The target is glucose-6-phosphate 1-epimerase from the fungus Claviceps, and the sequence shown may be only one domain of it.

Target sequence: MVGRPQEQSADEATSKLPEYPQVIIDDKFERVLAVHPTGSTVEVLLYGATIISWKYKGIERLWLSENAKLDGSRPVRGGLPLVFPMFGAATSDHPPTSKLPQHGIARIALWEYLGHSIIDDQFTLAARLEFGLYSDSLPDSIRALWPYEFKLSYSVQLEHDRITSTLIVKNEGDVAFDYQMLFHNYISCDIHTTEITGLERGKYTDKTDGDKVKTEENYYVKISGETDRKYRTPRGEDDAISVNDRENTRLIFYRYDLNDLAVWNPWKEKAESMDDFMPKDGYEKFLCVDVGAINGWKTLEAGAKARGKQTLWLL

Starting sequence of the binder, a 68-residue miniprotein: MSEKRKADVLFDLIARVVKKYGSLDEATYEGFMALVDAAYEKGEISENDYELLRKYPISAADFYRQLI

Predicted complex (target, then binder):
Amino acid sequence: MVGRPQEQSADEATSKLPEYPQVIIDDKFERVLAVHPTGSTVEVLLYGATIISWKYKGIERLWLSENAKLDGSRPVRGGLPLVFPMFGAATSDHPPTSKLPQHGIARIALWEYLGHSIIDDQFTLAARLEFGLYSDSLPDSIRALWPYEFKLSYSVQLEHDRITSTLIVKNEGDVAFDYQMLFHNYISCDIHTTEITGLERGKYTDKTDGDKVKTEENYYVKISGETDRKYRTPRGEDDAISVNDRENTRLIFYRYDLNDLAVWNPWKEKAESMDDFMPKDGYEKFLCVDVGAINGWKTLEAGAKARGKQTLWLL
Amino acid sequence: MSEKRKADVLFDLIARVVKKYGSLDEATYEGFMALVDAAYEKGEISENDYELLRKYPISAADFYRQLI
Repeated sequence: MVGRPQEQSADEATSKLPEYPQVIIDDKFERVLAVHPTGSTVEVLLYGATIISWKYKGIERLWLSENAKLDGSRPVRGGLPLVFPMFGAATSDHPPTSKLPQHGIARIALWEYLGHSIIDDQFTLAARLEFGLYSDSLPDSIRALWPYEFKLSYSVQLEHDRITSTLIVKNEGDVAFDYQMLFHNYISCDIHTTEITGLERGKYTDKTDGDKVKTEENYYVKISGETDRKYRTPRGEDDAISVNDRENTRLIFYRYDLNDLAVWNPWKEKAESMDDFMPKDGYEKFLCVDVGAINGWKTLEAGAKARGKQTLWLL
Repeated sequence: MSEKRKADVLFDLIARVVKKYGSLDEATYEGFMALVDAAYEKGEISENDYELLRKYPISAADFYRQLI
């Protein structure tokens, strides 16, 4: 037996926990914390509506840089940032998004907390947090970069062993727009022993090798150097993705309306070059397995809605 | 190594079935459990993985239905 996650002590297991899921808002109204009766928690920062912590069995399941800025001065390095309406860096090839910062605007905007629901039925005990971002509430400087009228609705649902993220975009204007979206999952792990399954026979663009398109030949995808890949799996969202570390961790990804994945780890040299990335050997403690619609552009007609959803389920 | 570990193949199988169909009918559940039981009896999967595989088809199906 090697690498078992740290478990709560017997005293912690007998500590008083709430009988029902609870939601706690911090004194400054900057964060929302959900606490499940079994001890699982999720914490969402209103800046970017970014999940900054998900704990299961007393263990943090997302990675957050020790140097991450949580004050709104720059994008959060870690957790589960939202990417919308553009993945990656702007290019002149797509003029409507050519002035946007990397990964768009959702993760650098202040979201509104809309409230929560407690779900308690025969099959589900959960807290569901709701957040909104409205184009007409954005600073003019951000609106000028992508001047479409839209509403984003973001739901985070915490259950005993899983979280579900649902992002809905509504085109509130009278002009269609193109978009991408992605959940940027910084998965806490040991990079040297972690494997991804579900990618076999998928095509991917290898950003570390001249954007060449390749086919994934391996059933187990392991990371041993800088990795920056954009996958399309053979069956799209019907291919379940797993991130596993032998018998220590088994994490299943369910995807809905999102058929693409990004796999990223900066490795040593890129980690050393990023001033918001600490510790510098932290690249060994996470893997990004991101779920999105990022191969090409989706078009959202005036008045229409679109959804992207994922569930991260720890066994 | 290119060899697939039996537990991982079984987890991949059930995850795809649940995602695609949303739930398991009785025959499909019994068919999957026969595969899991056989793998366990042959020593191809650990006790821990056996218990997880027996647990998750029902739980994942119920969870999927709630997301729709």

Every structure here is modelled and every change in binding is read from how a structure prediction model scores each variant's interface, so nothing below has been measured.

Trial 1 makes two substitutions in helix 1 of the binder, Asp8→Asn and Lys19→Ile. Measured against the starting design, which serves as the first parent sequence, the pair is predicted to be strongly deleterious. In the parent sequence, Asp8 forms a salt bridge with the target's Arg250 and hydrogen bonds with Tyr219 and Tyr220, although it also lies near the like-charged Glu195. Lys19 pairs with the target's Glu237 and Asp238, rests against Tyr254 and Tyr256, and its side chain hydrogen-bonds to the backbone of Arg255. The model finds no reliable placement for the variant, so no new contacts can be compared. A likely reason is the loss of charge: asparagine stays polar but is neutral, and isoleucine can offer the acidic pair nothing. The parent sequence stays as it is.

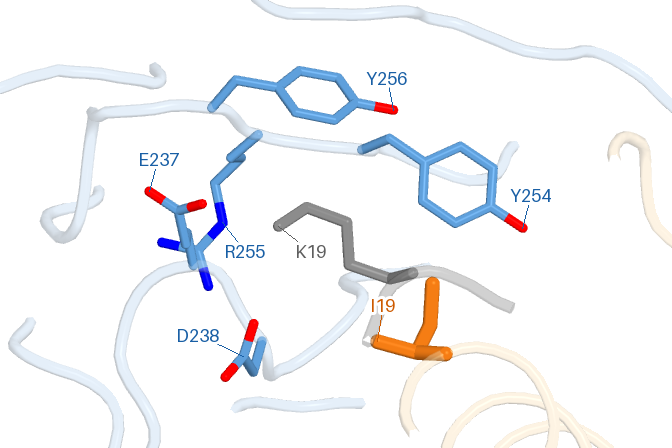
Binder substitution Lys19→Ile, with the old side chain in gray, the new one in orange and the target's Glu237, Asp238, Tyr254, Arg255 and Tyr256 in blue, the variant being laid onto the earlier design's pose. Throughout, dashed lines are the polar contacts of just the one model drawn; a bond that most other predictions lack is treated as absent in the text.

Trial 2 combines Arg5→Trp, in the loop before helix 1, with Asp8→Ile. This variant falls far behind the parent sequence in the prediction. Arg5 begins with a salt bridge to the target's Glu195, a hydrogen bond from its backbone to Tyr220, and contact with that tyrosine's side chain. Asp8 has the partners described above. Once more the model cannot place the variant dependably, which leaves the new side chains' contacts unknown. Both substitutions swap a charged group for a hydrophobic one, and losing two salt bridges at once plausibly accounts for the drop. How the blame divides between them cannot be told. Neither is kept.

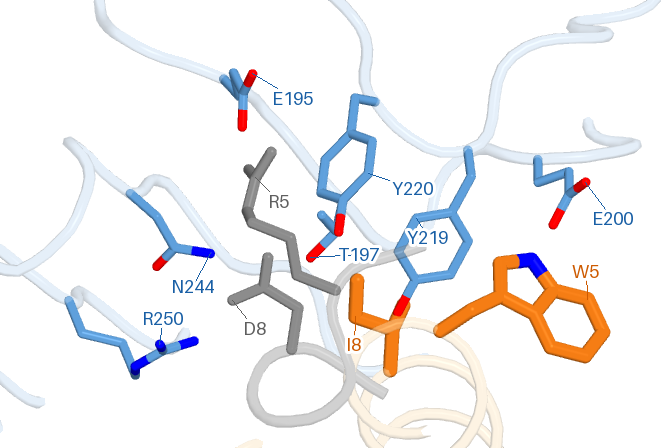
Binder substitutions Arg5→Trp and Asp8→Ile, laid onto the earlier design's pose, with the target's Glu195, Thr197, Glu200, Tyr219, Tyr220, Asn244 and Arg250.

Trial 3 brings together Lys4→His in the N-terminal loop and two changes in helix 3, Tyr56→Ala and Ser59→Thr. The trio is predicted to weaken binding. Lys4 has a salt bridge with the target's Glu200 and lies against Tyr219; His4 keeps only the tyrosine. Tyr56 covers Trp313 and Leu315, whereas Ala56 hardly reaches either. At position 59, contact with Trp313 gives way to a hydrogen bond between the threonine's backbone and Arg162. The whole pose shifts, and the binder's Leu52 and Phe63 lose contacts too, while the backbone of Ala15 gains a hydrogen bond to Tyr254. The clearest inference is that alanine is too small to cover the Trp313 and Leu315 surface, though the three effects are not separated. The parent sequence is unchanged.

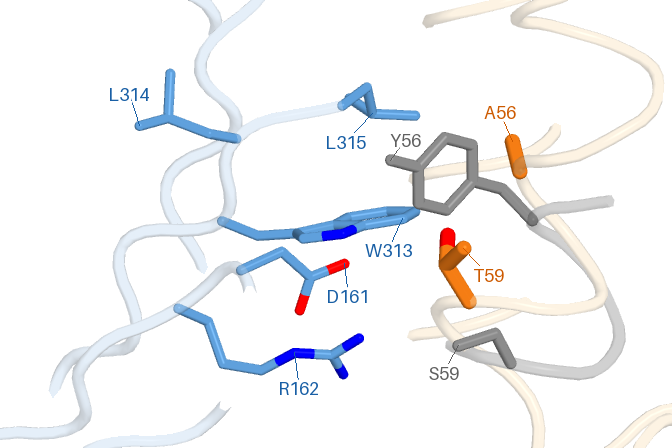
Binder substitutions Tyr56→Ala and Ser59→Thr, with the target's Asp161, Arg162, Trp313, Leu314 and Leu315.

Trial 4 returns to the same stretch of helix 3 with Tyr56→Phe and Ser59→Met. Together they are predicted to strengthen binding, and both are carried forward in a new parent sequence. Phe56 retains the contacts with the target's Trp313 and Leu315 and adds Ile252. Met59, like the serine before it, sits against Trp313. Elsewhere, the backbone of Ala15 gains a hydrogen bond to Tyr254, while the binder's Tyr64 loses its contact with Tyr256. Phenylalanine is tyrosine without the hydroxyl, so it probably suits these largely hydrophobic neighbors better. The trial does not show how much of the gain belongs to Met59.

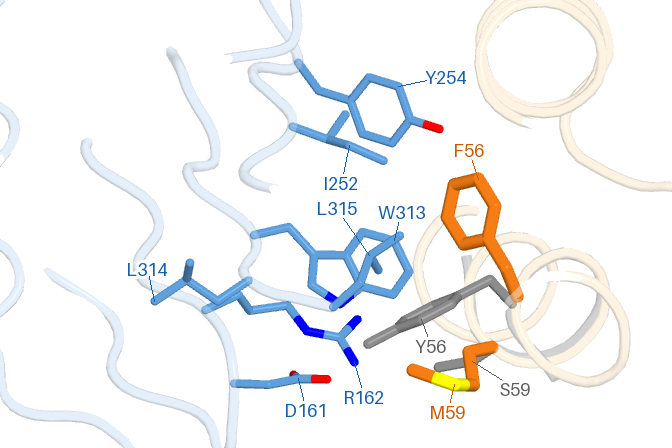
Binder substitutions Tyr56→Phe and Ser59→Met, with the target's Asp161, Arg162, Ile252, Tyr254, Trp313, Leu314 and Leu315.

Trial 5 pairs Ala15→Tyr, in helix 1, with Ile68→Leu at the C-terminus. The prediction is that the two are deleterious. Ala15 meets the target through a backbone hydrogen bond to Tyr254; Tyr15 gives that up but lays its ring against Ala240, Ile252 and Tyr254. Position 68 has no lasting contact with the target in either form. Other changes pull both ways: the side chain of Gln66 gains a hydrogen bond to the backbone of Phe123, while Asp8 loses its backbone hydrogen bond to Tyr219 and Lys19 loses its contact with Tyr254. The new ring gains contact, so the contacts alone do not settle why the variant scores lower. Neither substitution is kept.

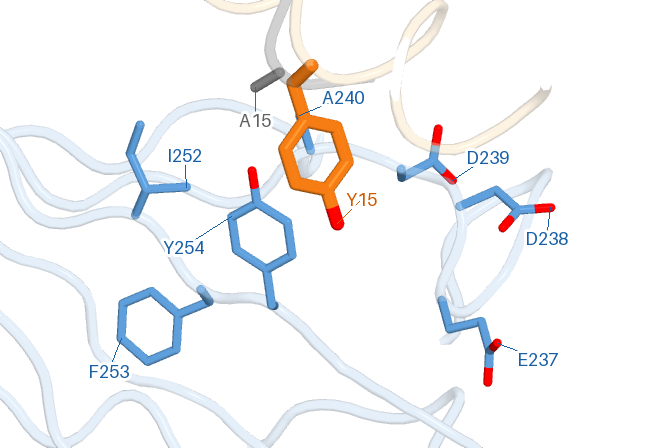
Binder substitution Ala15→Tyr, with the target's Glu237, Asp238, Asp239, Ala240, Ile252, Phe253 and Tyr254.

Trial 6 tests Lys19→Glu in helix 1 and Phe63→Met in the C-terminal loop. The variant comes out behind the parent sequence in the prediction. Glu19 finds a new salt bridge with the target's Arg235, but it now lies near Asp238, a like charge, and the lysine's contacts with Glu237, Tyr254, Tyr256 and the backbone of Arg255 are gone. Met63 still touches Arg162, Tyr254 and Thr311 but no longer Trp313. Away from these sites, Asp12 gains a hydrogen bond to Tyr219, and Lys4 loses its salt bridge with Glu200. Reversing the charge beside an acidic patch is the likeliest cause, with some doubt left by the change at position 63. The parent sequence stands.

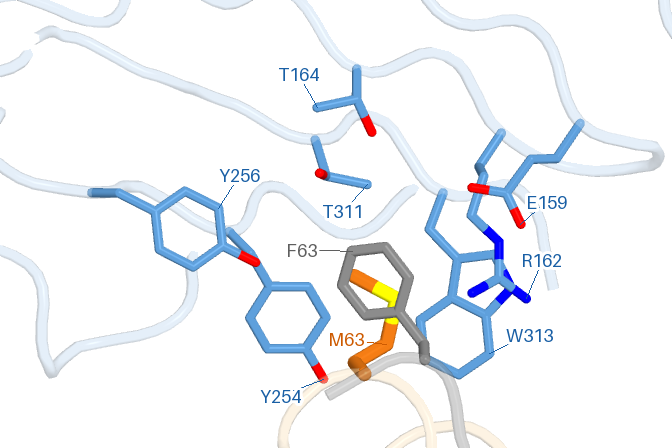
Binder substitution Phe63→Met, with the target's Glu159, Arg162, Thr164, Tyr254, Tyr256, Thr311 and Trp313.

Trial 7 tries Ala15→Tyr again, now alongside Pro57→Val and Met59→Ser in helix 3. The combination is predicted to boost binding by a large margin, and all three substitutions enter the parent sequence. Tyr15 again lies against the target's Ala240, Ile252 and Tyr254, but this time it keeps the backbone hydrogen bond to Tyr254 and its side chain adds one to the backbone of Phe253. Ser59 still touches Trp313, with a hydrogen bond to it as well, and its backbone bonds to Arg162. Position 57 makes no steady contact before or after. The pose shifts, bringing Val18 against Tyr254 and Trp313, though Lys4 loses its salt bridge with Glu200. Tyrosine can offer both a ring and a hydroxyl, which may suit this site, but the same residue came out behind in Trial 5, so the gain belongs to the combination.

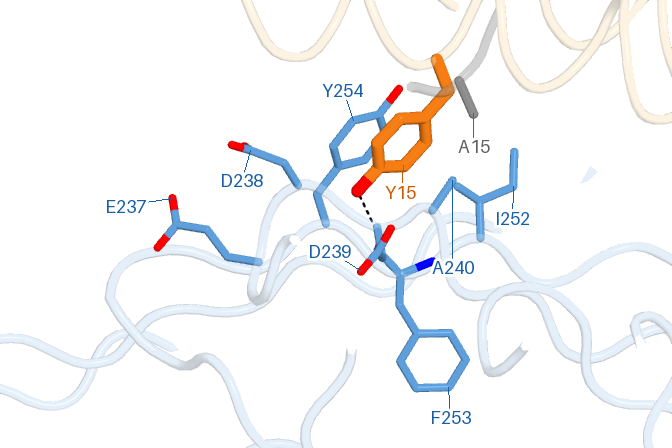
Binder substitution Ala15→Tyr in the company of Pro57→Val and Met59→Ser, with the target's Glu237, Asp238, Asp239, Ala240, Ile252, Phe253 and Tyr254.

Trial 8 changes Glu3→Gln in the N-terminal loop, Asp12→Glu in helix 1 and Ser59→Phe in helix 3. As a set they are predicted to be severely deleterious. Position 3 only grazes the target's Tyr220 in either form, and Glu12 gains a hydrogen bond to Tyr219. Phe59 rests against Arg162 and Trp313 but has neither of the serine's hydrogen bonds. Further off, Tyr15 loses its backbone hydrogen bond to Tyr254 and Val18 its contact with Trp313, while Lys4 regains its salt bridge with Glu200. It may be that a bulky, nonpolar ring fits poorly where a small polar residue sat. The parent sequence is retained.

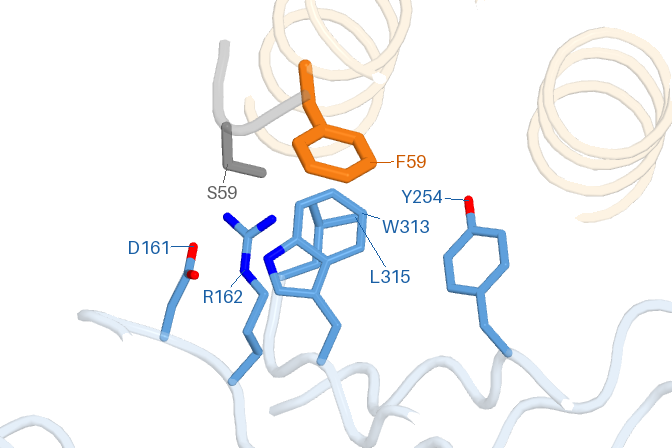
Binder substitution Ser59→Phe, with the target's Asp161, Arg162, Tyr254, Trp313 and Leu315.

Trial 9 places two hydrophobic residues in helix 1, Asp8→Leu and Arg16→Trp. They are predicted to diminish binding. Asp8 holds a salt bridge with the target's Arg250, a hydrogen bond to Tyr220, and contact with Tyr219 and Tyr220. Leu8 keeps Tyr219 and adds Thr197, but loses Arg250 and Tyr220. Arg16 lies near the like-charged Arg235, and Trp16 removes that clash without finding any steady contact of its own. Arg5 also loses its salt bridge with Glu195 and its backbone hydrogen bond to Tyr220. Leucine cannot pair with an arginine, which probably contributes to the result. Neither substitution is carried forward.

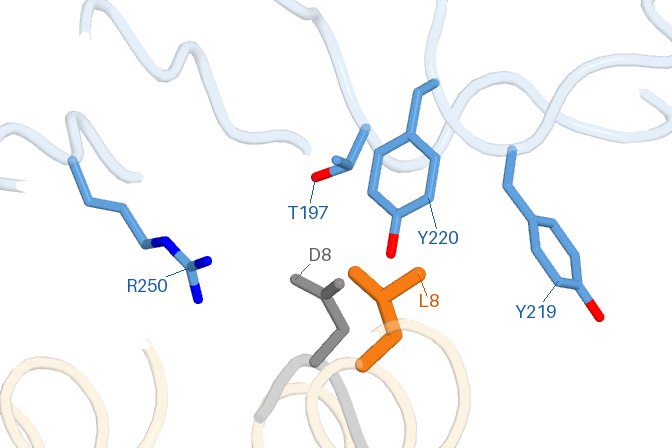
Binder substitution Asp8→Leu, with the target's Thr197, Tyr219, Tyr220 and Arg250.

Trial 10 consists of Ser59→Trp and Ile68→Val. Predicted binding is much weaker than for the parent sequence. Trp59 stays against the target's Trp313 but loses the hydrogen bonds to Trp313 and Arg162. Val68, shorter than isoleucine, no longer reaches His160. The pose shifts, and Val18 loses both Tyr254 and Trp313, whereas Lys4 gains a salt bridge with Glu200 and the side chain of Tyr15 a hydrogen bond to the backbone of Glu237. The size of tryptophan is the probable difficulty at position 59, although the change at 68 may add to it. The parent sequence does not change.

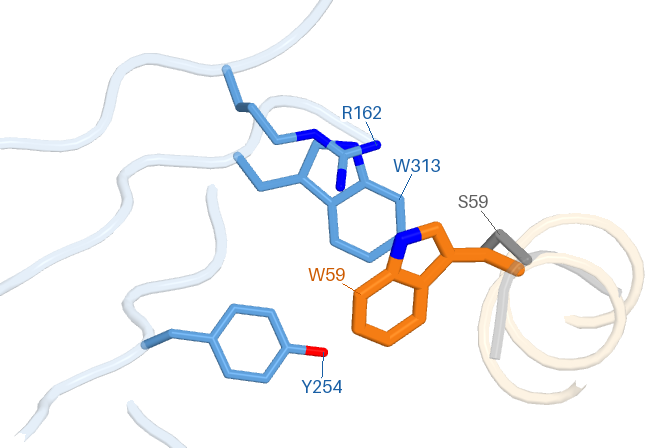
Binder substitution Ser59→Trp, the old binder being laid onto the new pose, with the target's Arg162, Tyr254 and Trp313.

Trial 11 joins Ser2→Thr, near the N-terminus, to Phe56→Trp in helix 3. Here too the variant is predicted to be deleterious. The side chain of Ser2 hydrogen-bonds to the backbone of the target's Glu217, and the residue touches Asn218 and Tyr219; Thr2 loses the bond and most of the contact. Trp56 keeps Ile252, Trp313 and Leu315 and even adds Tyr254. Ser59 gains side-chain hydrogen bonds to Asp161 and Arg162, while Ile68 loses His160. More contact at position 56 therefore does not bring a better score, and the loss at position 2 may be what counts. Phe56 and Ser2 remain.

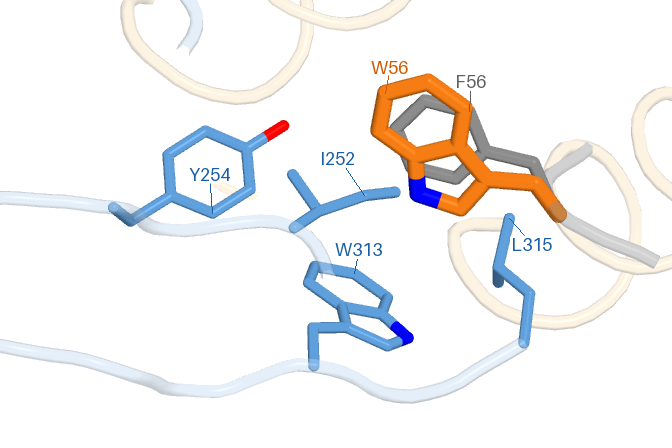
Binder substitution Phe56→Trp, with the target's Ile252, Tyr254, Trp313 and Leu315.

Trial 12 puts asparagine at two helix 1 positions, Tyr15→Asn and Lys19→Asn. The prediction is a large loss of binding. Asn15 keeps the target's Ala240 and a hydrogen bond to Tyr254, but gives up Ile252 and the bond to the backbone of Phe253. Asn19 still bonds to the backbone of Glu237 and touches Tyr254, yet it has no salt bridge with Glu237 or Asp238. The pose shifts, and Ser59 loses its backbone hydrogen bond to Arg162. Asparagine has neither the ring of tyrosine nor the charge of lysine, a likely reason for the fall, though the two losses cannot be weighed separately. Both original residues stay.

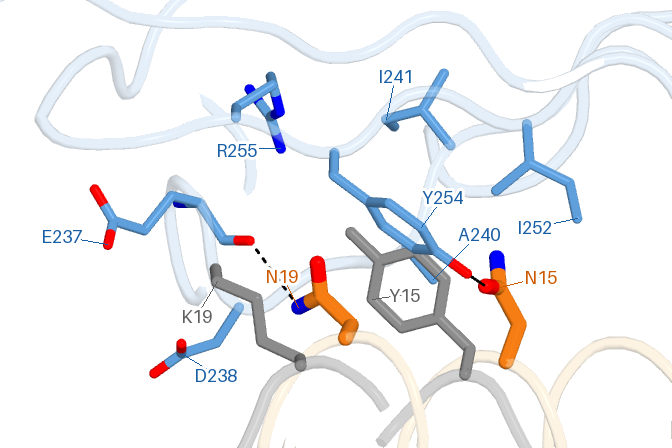
Binder substitutions Tyr15→Asn and Lys19→Asn, with the target's Glu237, Asp238, Ala240, Ile241, Ile252, Tyr254 and Arg255.

Trial 13 introduces Phe11→Tyr in helix 1 with Asp49→Ser and Leu52→Met in helix 3. It comes out far behind in the prediction. At the three sites themselves, little seems to be lost: Tyr11 still rests against the target's Arg250, Ser49 gains a hydrogen bond to Glu247, and Met52 keeps Leu315 and adds Thr249. The losses are elsewhere, where Tyr15 gives up its backbone hydrogen bond to Tyr254, Val18 its contact with Trp313, and Lys19 its bond to the backbone of Glu237. Why these substitutions should have that effect is not clear from the contacts. The parent sequence stands.

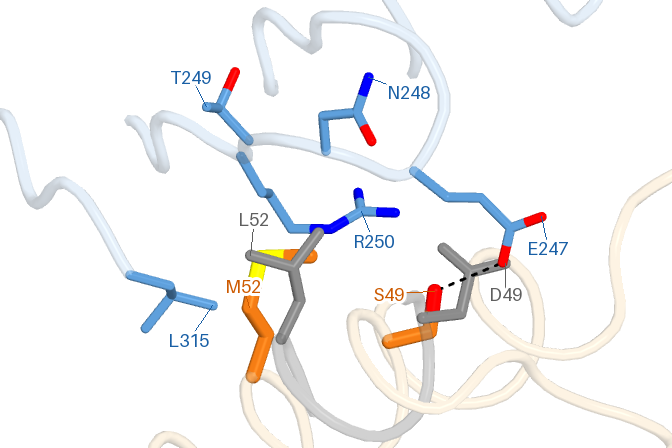
Binder substitutions Asp49→Ser and Leu52→Met, with the target's Glu247, Asn248, Thr249, Arg250 and Leu315.

Trial 14 places leucine at both ends of the binder, Lys4→Leu and Ile68→Leu. The pair is predicted to be beneficial and becomes part of the parent sequence. Leu4 touches the target's Tyr219 just as Lys4 does, and Leu68 meets His160 just as Ile68 does. Arg5 meanwhile loses its salt bridge with Glu195 and its contacts with Tyr220. The listed contacts thus do not explain the gain; one possibility is that a nonpolar side chain suits Tyr219 better than a lysine that has no acidic partner in this parent sequence.

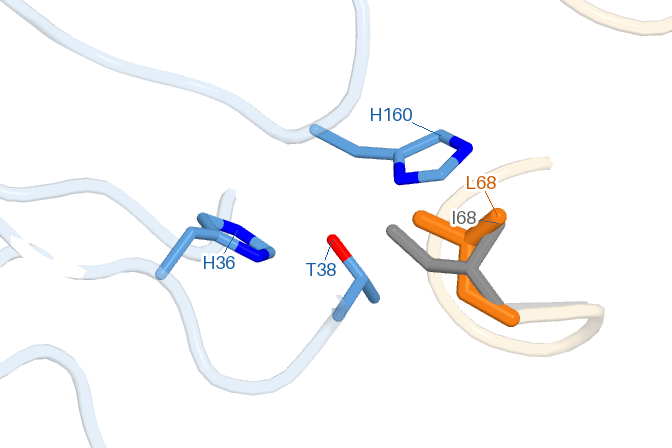
Binder substitution Ile68→Leu, with the target's His36, Thr38 and His160.

The parent sequence after Trial 14 is the best design overall, and it is predicted to bind far better than the start. It differs there by Lys4→Leu, Ala15→Tyr, Tyr56→Phe, Pro57→Val and Ile68→Leu.

Final binder sequence: MSELRKADVLFDLIYRVVKKYGSLDEATYEGFMALVDAAYEKGEISENDYELLRKFVISAADFYRQLL

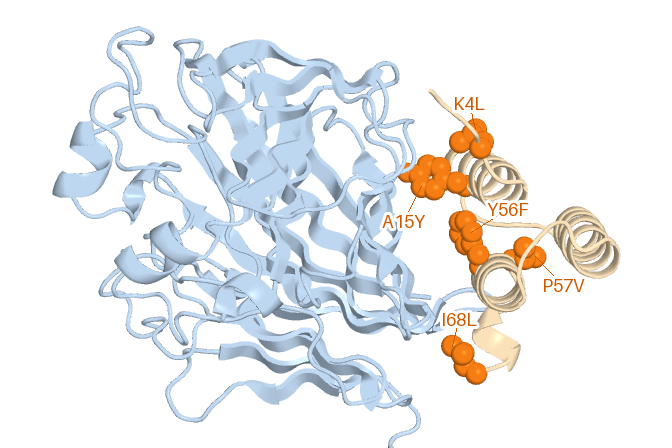
The whole final complex, with the target in pale blue, the binder in pale orange and the side chains that differ from the start as orange spheres.

What the predictions favor for this target is a binder that matches charge at two places and fills a hydrophobic patch between them. At position 19, a lysine facing Glu237 and Asp238 is preferred: isoleucine, glutamate and asparagine all come out behind, each alongside another substitution. At position 8, an aspartate facing Arg250 and Tyr220 is preferred over asparagine, isoleucine and leucine, with the same reservation.

Between these charges, the patch around Ile252, Tyr254, Trp313 and Leu315 favors aromatic side chains of the right size. Phenylalanine at position 56 is in the best design, while variants with alanine or tryptophan there fall behind. Tyrosine at position 15 is favored together with Val57 and Ser59, but not in the earlier setting with Met59, so its value appears to depend on its surroundings. Position 59, beside Arg162 and Trp313, favors a small serine. Methionine is part of one gain, but threonine, phenylalanine and tryptophan all appear in weaker variants.

At the edges, leucine at positions 4 and 68 is favored as a pair near Tyr219 and His160, although Leu68 also appears in a losing combination. The things to avoid are removing or reversing the charges at 8 and 19, and crowding position 59 with a large ring. Added contact is no guarantee of a better prediction, as Trp56 shows.